The target is dihydrofolate reductase from Legionellales.

Target sequence: MTTISLIAAIDESGGLGINNQLLCHLPADLQHFKSITMGKPIIMGRKTFDSIGKPLPGRLNIVLSRSLSFIDGVHVLDSLEKAIEYTAGHDEIMIIGGAVLFNDAIDKASSLYITHIHHQFAADVFFPKIDKSVWHCQNEQFRHQDEKNKHDMTFCFYERKH

Starting minibinder: GIVHIRARYEDGSTKEAVIDLDERTVDITTTYYLEPGGPPKQTFRTIPLPEDFDLEELKENPDYADALLGSYAVPLEVEVIDPDGNEYIFEY

Structure prediction before any mutation:
């Protein structure tokens, strides 16, 4: 059975982004993202792909869109269900955003990789509420800000209790 | 005025932005390669310049520049050219 995981960085209010952009790129969080996702299928919405602008190397890139034409280096599918079916041979698949896809997928997921950024930004899109009656934080690692990472962060790994 | 941002990444890809401060637009071109030595591939994106855009922060903070570009990777280098032609180069 393939593990379905979500990965996101969120602020103190659960904010993911503003104006179709991430709130902040923190190099340590980007390295954590790369470390967790490398070698795994990554599934994203069209707006997230447009923001990235290219396939991420070393990973099977799947973009969900019903209207998207062919993209070099990307597998385009028209639903999350088809993406899950397509990746059935993999141990873990990573849903990387955006907010609409996170909301659609969280009930199907068994794991969440959440970076809690200890700051509040202006945001217009939000990660689904992480209901503590459903999700248990199995591991967390605090990371201090530094000259290149302007905010404290906590990397949390959540597993579904059931 | 016109501001230019260019980011270069480990995989040989680049993101380049042209910011039009008067029209308040950001035109982003991403150039990437599916294989070493292969032909370049490009995507294009236009977004509105954020209302809280701060040119002075852009000149001082490469993370601010990289966030505007929307990258999911740490760049090797970010270059900013302000409307007066001054260059600001940041290495990671």
């Amino acid at each position: 059975m393939t593990t379905i995981s979500l990965i996101a960085a969120i602020d103190e209010s659960g904010g993911l982004g503003i104006n179709n952009q991430l709130l902040c790129h923190l190099p340590a969080d980007l390295q954590h993202f790369k470390s967790i996702t490398m070698g795994k299928p990554i599934i994203m919405g069209r707006k997230t792909f447009d923001s990235i602008g290219k396939p991420l190397p070393g990973r099977l890139n799947i973009v969900l869109s019903r209207s998207l034409s062919f993209i070099d280096g990307v597998h385009v599918l028209d639903s999350l269900e088809k993406a899950i079916e397509y990746t059935a041979g993999h141990d873990e698949i990573m849903i990387i955003g955006g907010a609409v896809l996170f909301n659609d997928a969280i009930d199907k997921a068994s794991s969440l990789y959440i970076t809690h950024i200890h700051h509040q930004f202006a945001a217009d899109v939000f990660f689904p509420k992480i209901d503590k009656s459903v999700w248990h934080c199995q591991n967390e690692q605090f990371r201090h800000q530094d000259e290149k990472n302007k905010h404290d962060m906590t990397f949390c790994f959540y597993e579904r209790k059931h | 005025g016109i501001v230019h941002i260019r980011a270069r990444y480990e995989d040989g890809s680049t993101k380049e932005a042209v910011i039009d401060l008067d029209e308040r637009t950001v035109d982003i071109t991403t150039t990437y390669y599916l294989e070493p030595g292969g032909p370049p591939k490009q995507t294009f994106r236009t977004i509105p310049l954020p209302e809280d855009f701060d040119l002075e922060e852009l000149k001082e903070n490469p993370d601010y520049a990289d966030a505007l570009l929307g990258s999911y990777a740490v760049p090797l280098e970010v270059e900013v050219i302000d409307p007066d032609g001054n260059e600001y180069i940041f290495e990671y």

Every structure here is computed rather than measured, so take each effect on binding as a prediction.

## Step 1: Gly70Pro+Tyr72Ala

We begin in a binder loop, where the Gly70 backbone hydrogen-bonds to target Ser51 and Tyr72 rests against target Leu22, Phe33 and Ile52. With Gly70Pro+Tyr72Ala, predicted binding is essentially unaffected.

Pro70 only grazes Ser51, Ala72 meets target Ile52 and Leu56, and links to target Lys34 and Gln21 disappear. Proline may stiffen the loop enough to offset the losses. The starting design remains our template, the best so far.

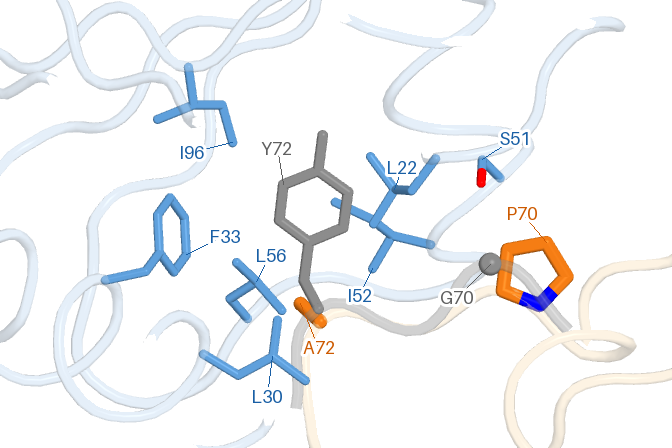
Gly70Pro+Tyr72Ala near target Leu22, Phe33, Ser51 and Ile52, with old side chains gray, new ones orange and target residues blue. These views use one predicted model apiece and draw its polar contacts as dashes; the discussion ignores those that don't recur across predictions.

## Step 2: Asp66Asn

Asp66, in the binder's second helix, hydrogen-bonds to target His25. Given Asp66Asn, modelled binding rises, and this becomes the template.

Asn66 only brushes target His25 and Leu30. Binder Asp63 gains contact with target Pro27, while hydrogen bonds to target Ser51 go. Shedding a negative charge may help, but the contacts don't clearly explain the gain.

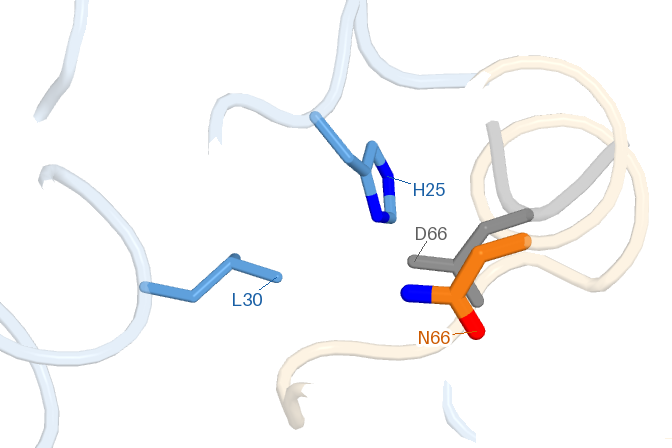
Asp66Asn beside target His25 and Leu30.

## Step 3: Leu68Gln

In the same helix, the Leu68 backbone hydrogen-bonds to target Gln21. The computed outcome of Leu68Gln is a less stable complex, so we keep leucine.

Gln68 loses that bond and scarcely reaches Gln21. Perhaps leucine's hydrophobic side chain helps hold the backbone in position.

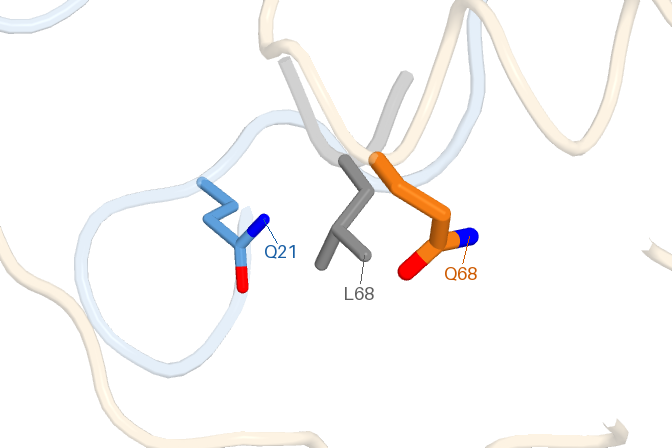
Leu68Gln beside target Gln21.

## Step 4: Leu34Tyr

Leu34, in a binder loop, lies against target Asp72 and Gly73. With Leu34Tyr, predicted binding suffers, and the template stands.

Tyrosine keeps Gly73 but loses Asp72, which suggests that a large, flat ring fits this target loop less well.

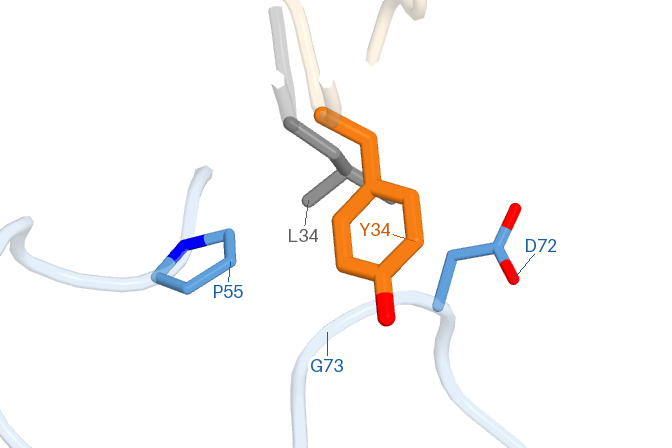
Leu34Tyr with target Pro55, Asp72 and Gly73.

## Step 5: Gly70Ser+Ser71Ala

In the template, Gly70 skims target His25, Ser51 and Ile52, and the Ser71 backbone hydrogen-bonds to His25. Given Gly70Ser+Ser71Ala, expected binding stays about level, and neither mutation is adopted.

Ser70 now touches and hydrogen-bonds to Ser51, while Ala71 loses the His25 bond. Gain and loss may cancel.

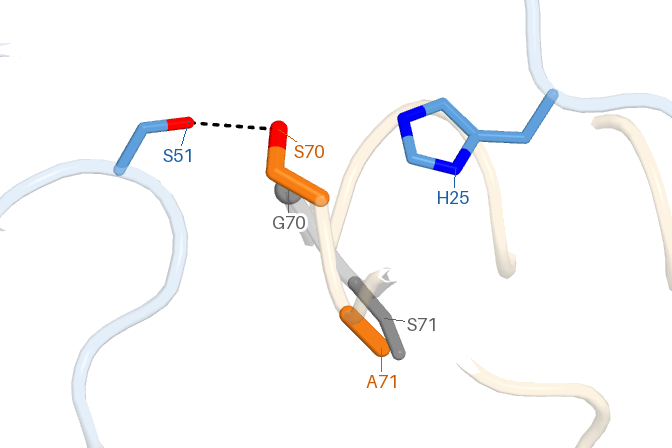
Gly70Ser+Ser71Ala with target His25 and Ser51.

## Step 6: Asp11Leu+Leu68Phe

Binder loop residue Asp11 forms a salt bridge with target Lys54 and contacts Pro57; Leu68 has its backbone bond to target Gln21. Asp11Leu+Leu68Phe is predicted to destabilize the complex, so we set it aside.

Phe68 retains the bond, and Leu11 still meets Pro57 but cannot pair with lysine's charge. That loss is a plausible cost, though other contacts shift too and either mutation could be responsible.

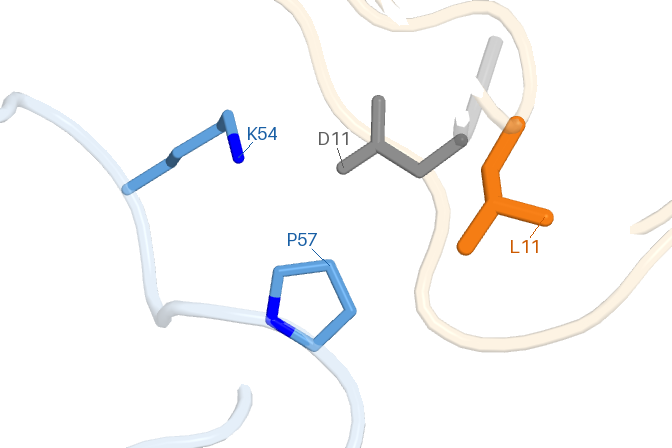
Asp11Leu beside target Lys54 and Pro57.

## Step 7: Leu68His

We return to binder Leu68 and its bond to target Gln21. With Leu68His, modelled binding suffers, and leucine stays.

Histidine loses the bond, as glutamine did, although binder Arg45 gains contact with target Desp50. A more polar side chain again seems to support this helix poorly.

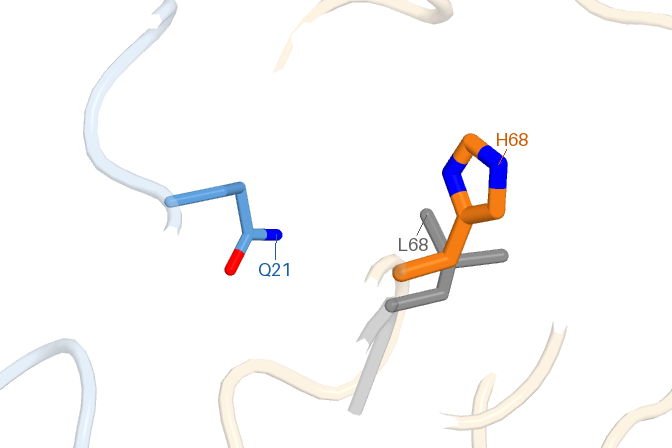
Leu68His next to target Gln21.

## Step 8: Tyr72Gly

Now we remove the binder ring that lies against target Leu22, Phe33 and Ile52. Given Tyr72Gly, predicted binding drops sharply, and the template is unchanged.

Glycine merely grazes target Leu30, and binder Leu68 loses its bond to Gln21. Uncovering the hydrophobic patch while loosening the loop is the likely cost. Alanine was tolerated here, but it keeps some packing and came with a proline.

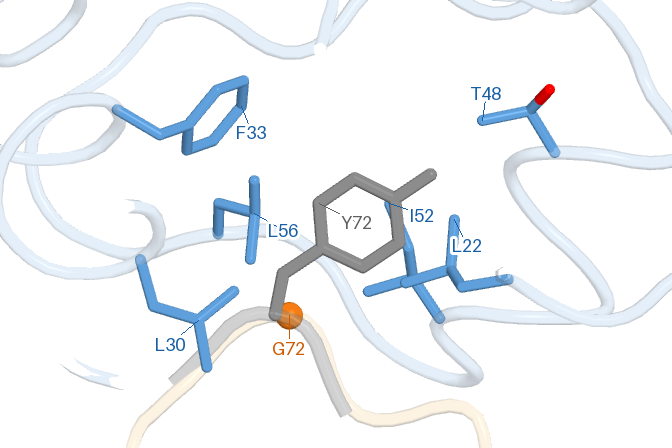
Tyr72Gly among target Leu22, Leu30, Phe33 and Ile52.

## Step 9: Tyr72Phe

On that same patch, we take only the hydroxyl from binder Tyr72. Tyr72Phe leaves the modelled complex about as stable as before, so the template keeps tyrosine.

Phenylalanine still contacts target Leu22, Phe33 and Ile52. The ring, it appears, does most of tyrosine's work.

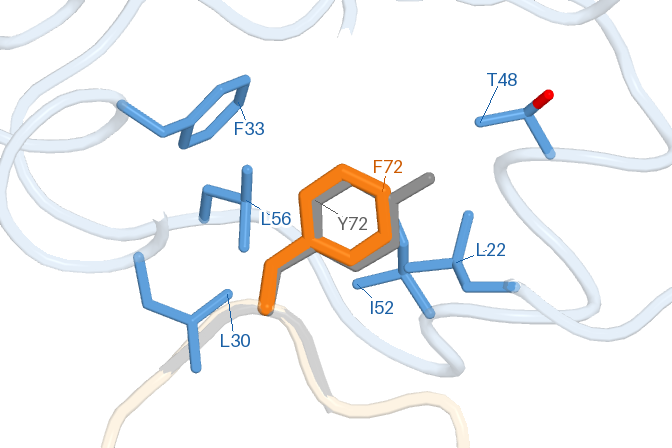
Tyr72Phe among target Leu22, Phe33 and Ile52.

## Step 10: Ser13Gln

Ser13, on the binder's second strand, sits against target Lys54. With Ser13Gln, computed binding suffers, and we keep serine.

Glutamine adds a hydrogen bond to Lys54, but binder Asp11 loses both its salt bridge to that lysine and its contact with target Pro57. The new bond seems to displace something more valuable.

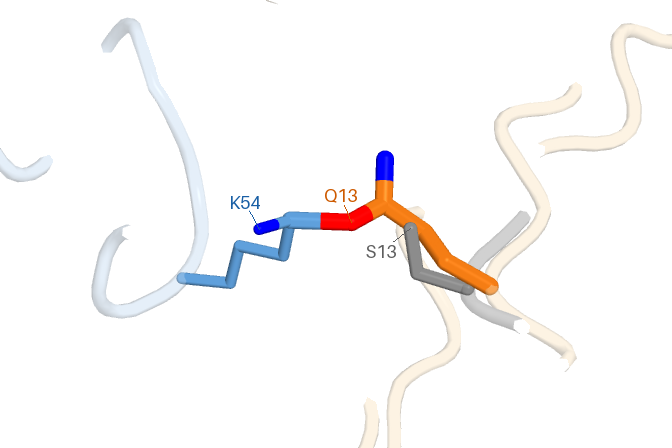
Ser13Gln beside target Lys54.

## Step 11: Ser13Glu+Leu34Ile

Here we change both binder Ser13, against target Lys54, and binder Leu34, against target Asp72 and Gly73. Given Ser13Glu+Leu34Ile, predicted binding drops, and neither is carried forward.

Glu13 forms a salt bridge with Lys54, while Asp11 again loses its contacts and binder Glu10 loses its bridge to target Lys34. Ile34 keeps only Asp72. Competition for the lysine and poorer packing could each contribute.

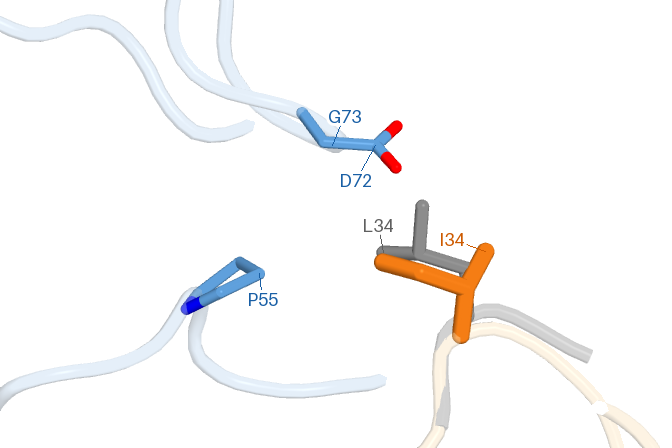
Leu34Ile with target Pro55, Asp72 and Gly73.

## Step 12: Gly70Ser+Tyr72Trp

Binder Gly70 lightly touches target His25, Ser51 and Ile52, and Tyr72 covers target Leu22, Phe33 and Ile52. The predicted outcome of Gly70Ser+Tyr72Trp is a more stable complex, and the pair joins Asn66 in the template.

Tryptophan keeps the hydrophobic contacts, reaches target Thr48 and hydrogen-bonds to Ser51, which Ser70 also lies against. Among other shifts, the backbone bond to His25 passes from binder Ser71 to Ala73. A larger ring with a hydrogen-bond donor plausibly suits this patch and its polar edge, but neither mutation is tested alone, so they share the credit.

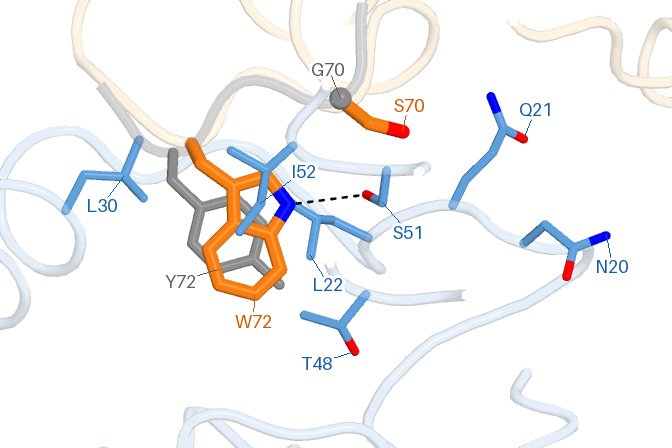
Gly70Ser+Tyr72Trp with target Leu22, Thr48, Ser51 and Ile52.

## Step 13: Leu68Glu+Ser71Thr

Binder Leu68 still bonds to target Gln21, while Ser71 now just brushes target Leu22, His25 and Leu30. With Leu68Glu+Ser71Thr, modelled binding suffers badly, and we discard both.

Their own contacts hardly change. Elsewhere some contacts form, but binder Ala73 loses its bond to His25 and Asp11 leaves target Pro57. That scarcely explains so large a fall; a charge replacing leucine, or a branched threonine in the loop, may strain the binder.

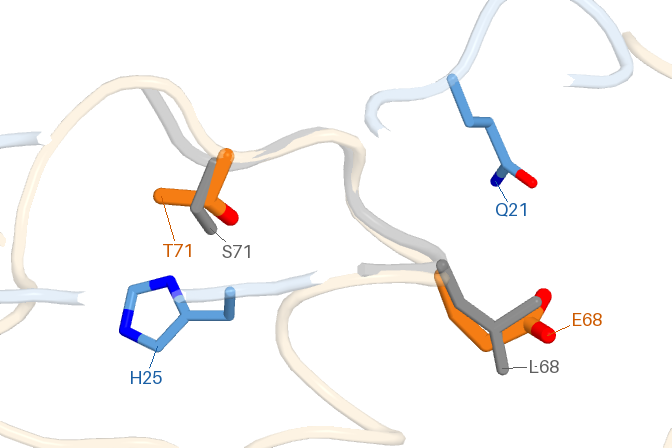
Leu68Glu+Ser71Thr near target Gln21 and His25.

## Step 14: Arg45Leu

Arg45, on the binder's fourth strand, touches target Asn20, Asp50 and Ser51 and hydrogen-bonds to the Asn20 backbone. Given Arg45Leu, expected binding stays roughly level, so arginine remains.

Leucine retains only Asp50, but binder Pro48 meets target Asn19 and Ser70 gains hydrogen bonds to Ser51, which may compensate.

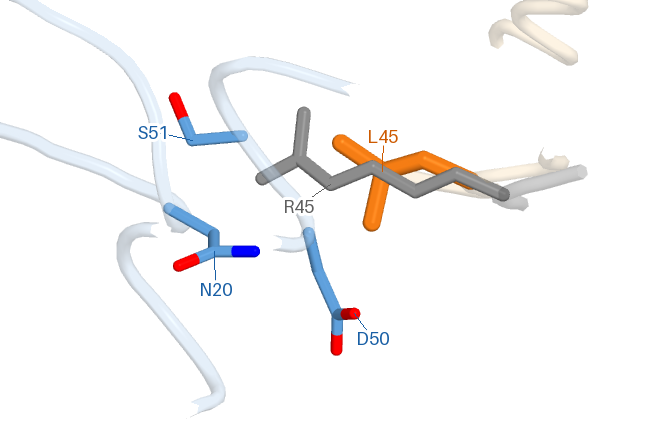
Arg45Leu with target Asn20, Asp50 and Ser51.

## Step 15: Ile81Thr

Ile81, on the binder's fifth strand, makes no lasting contact with the target. Ile81Thr leaves the predicted stability of the complex about unchanged, and we don't adopt it.

Threonine makes none either, probably because this position lies outside the interface.

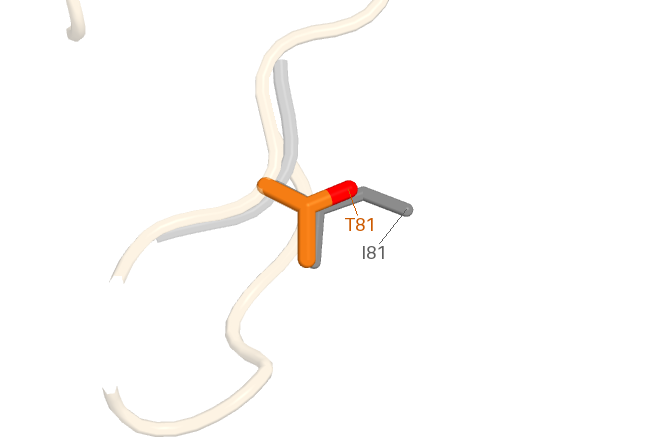
Ile81Thr, with no target residue close enough to draw.

## What the predictions favor

The best design comes from step 12 and carries Asp66Asn+Gly70Ser+Tyr72Trp. It is predicted to bind far better than the start, with a confidently modelled interface.

Final sequence: GIVHIRARYEDGSTKEAVIDLDERTVDITTTYYLEPGGPPKQTFRTIPLPEDFDLEELKENPDYANALLSSWAVPLEVEVIDPDGNEYIFEY

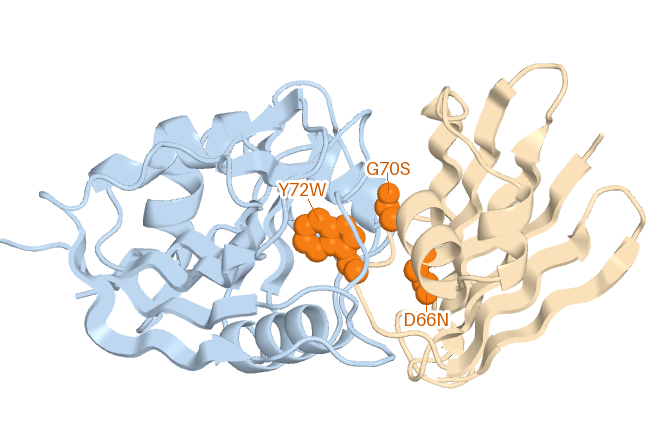
The final complex, with the target pale blue, the binder pale orange and side chains that differ from the start as orange spheres.

So what does this target want? The predictions favor an aromatic ring at binder position 72, covering target Leu22, Phe33 and Ile52, with tryptophan alongside Ser70 faring best. Near target His25, they prefer neutral asparagine to aspartate at binder position 66.

Around target Lys54, they favor binder Asp11 for the salt bridge, with a small serine at 13. Binder Thr30, Tyr32, Lys41 and Thr43 also hold the target loops around Lys54 and Asp72, though these go untested. Leucine remains the preferred side chain at binder positions 34 and 68, while 45 tolerates leucine and 81 threonine.

The predictions argue against glycine at 72, polar replacements at 68, tyrosine at 34, and longer side chains at 13 that gain a bond to Lys54 at the expense of the existing salt bridge.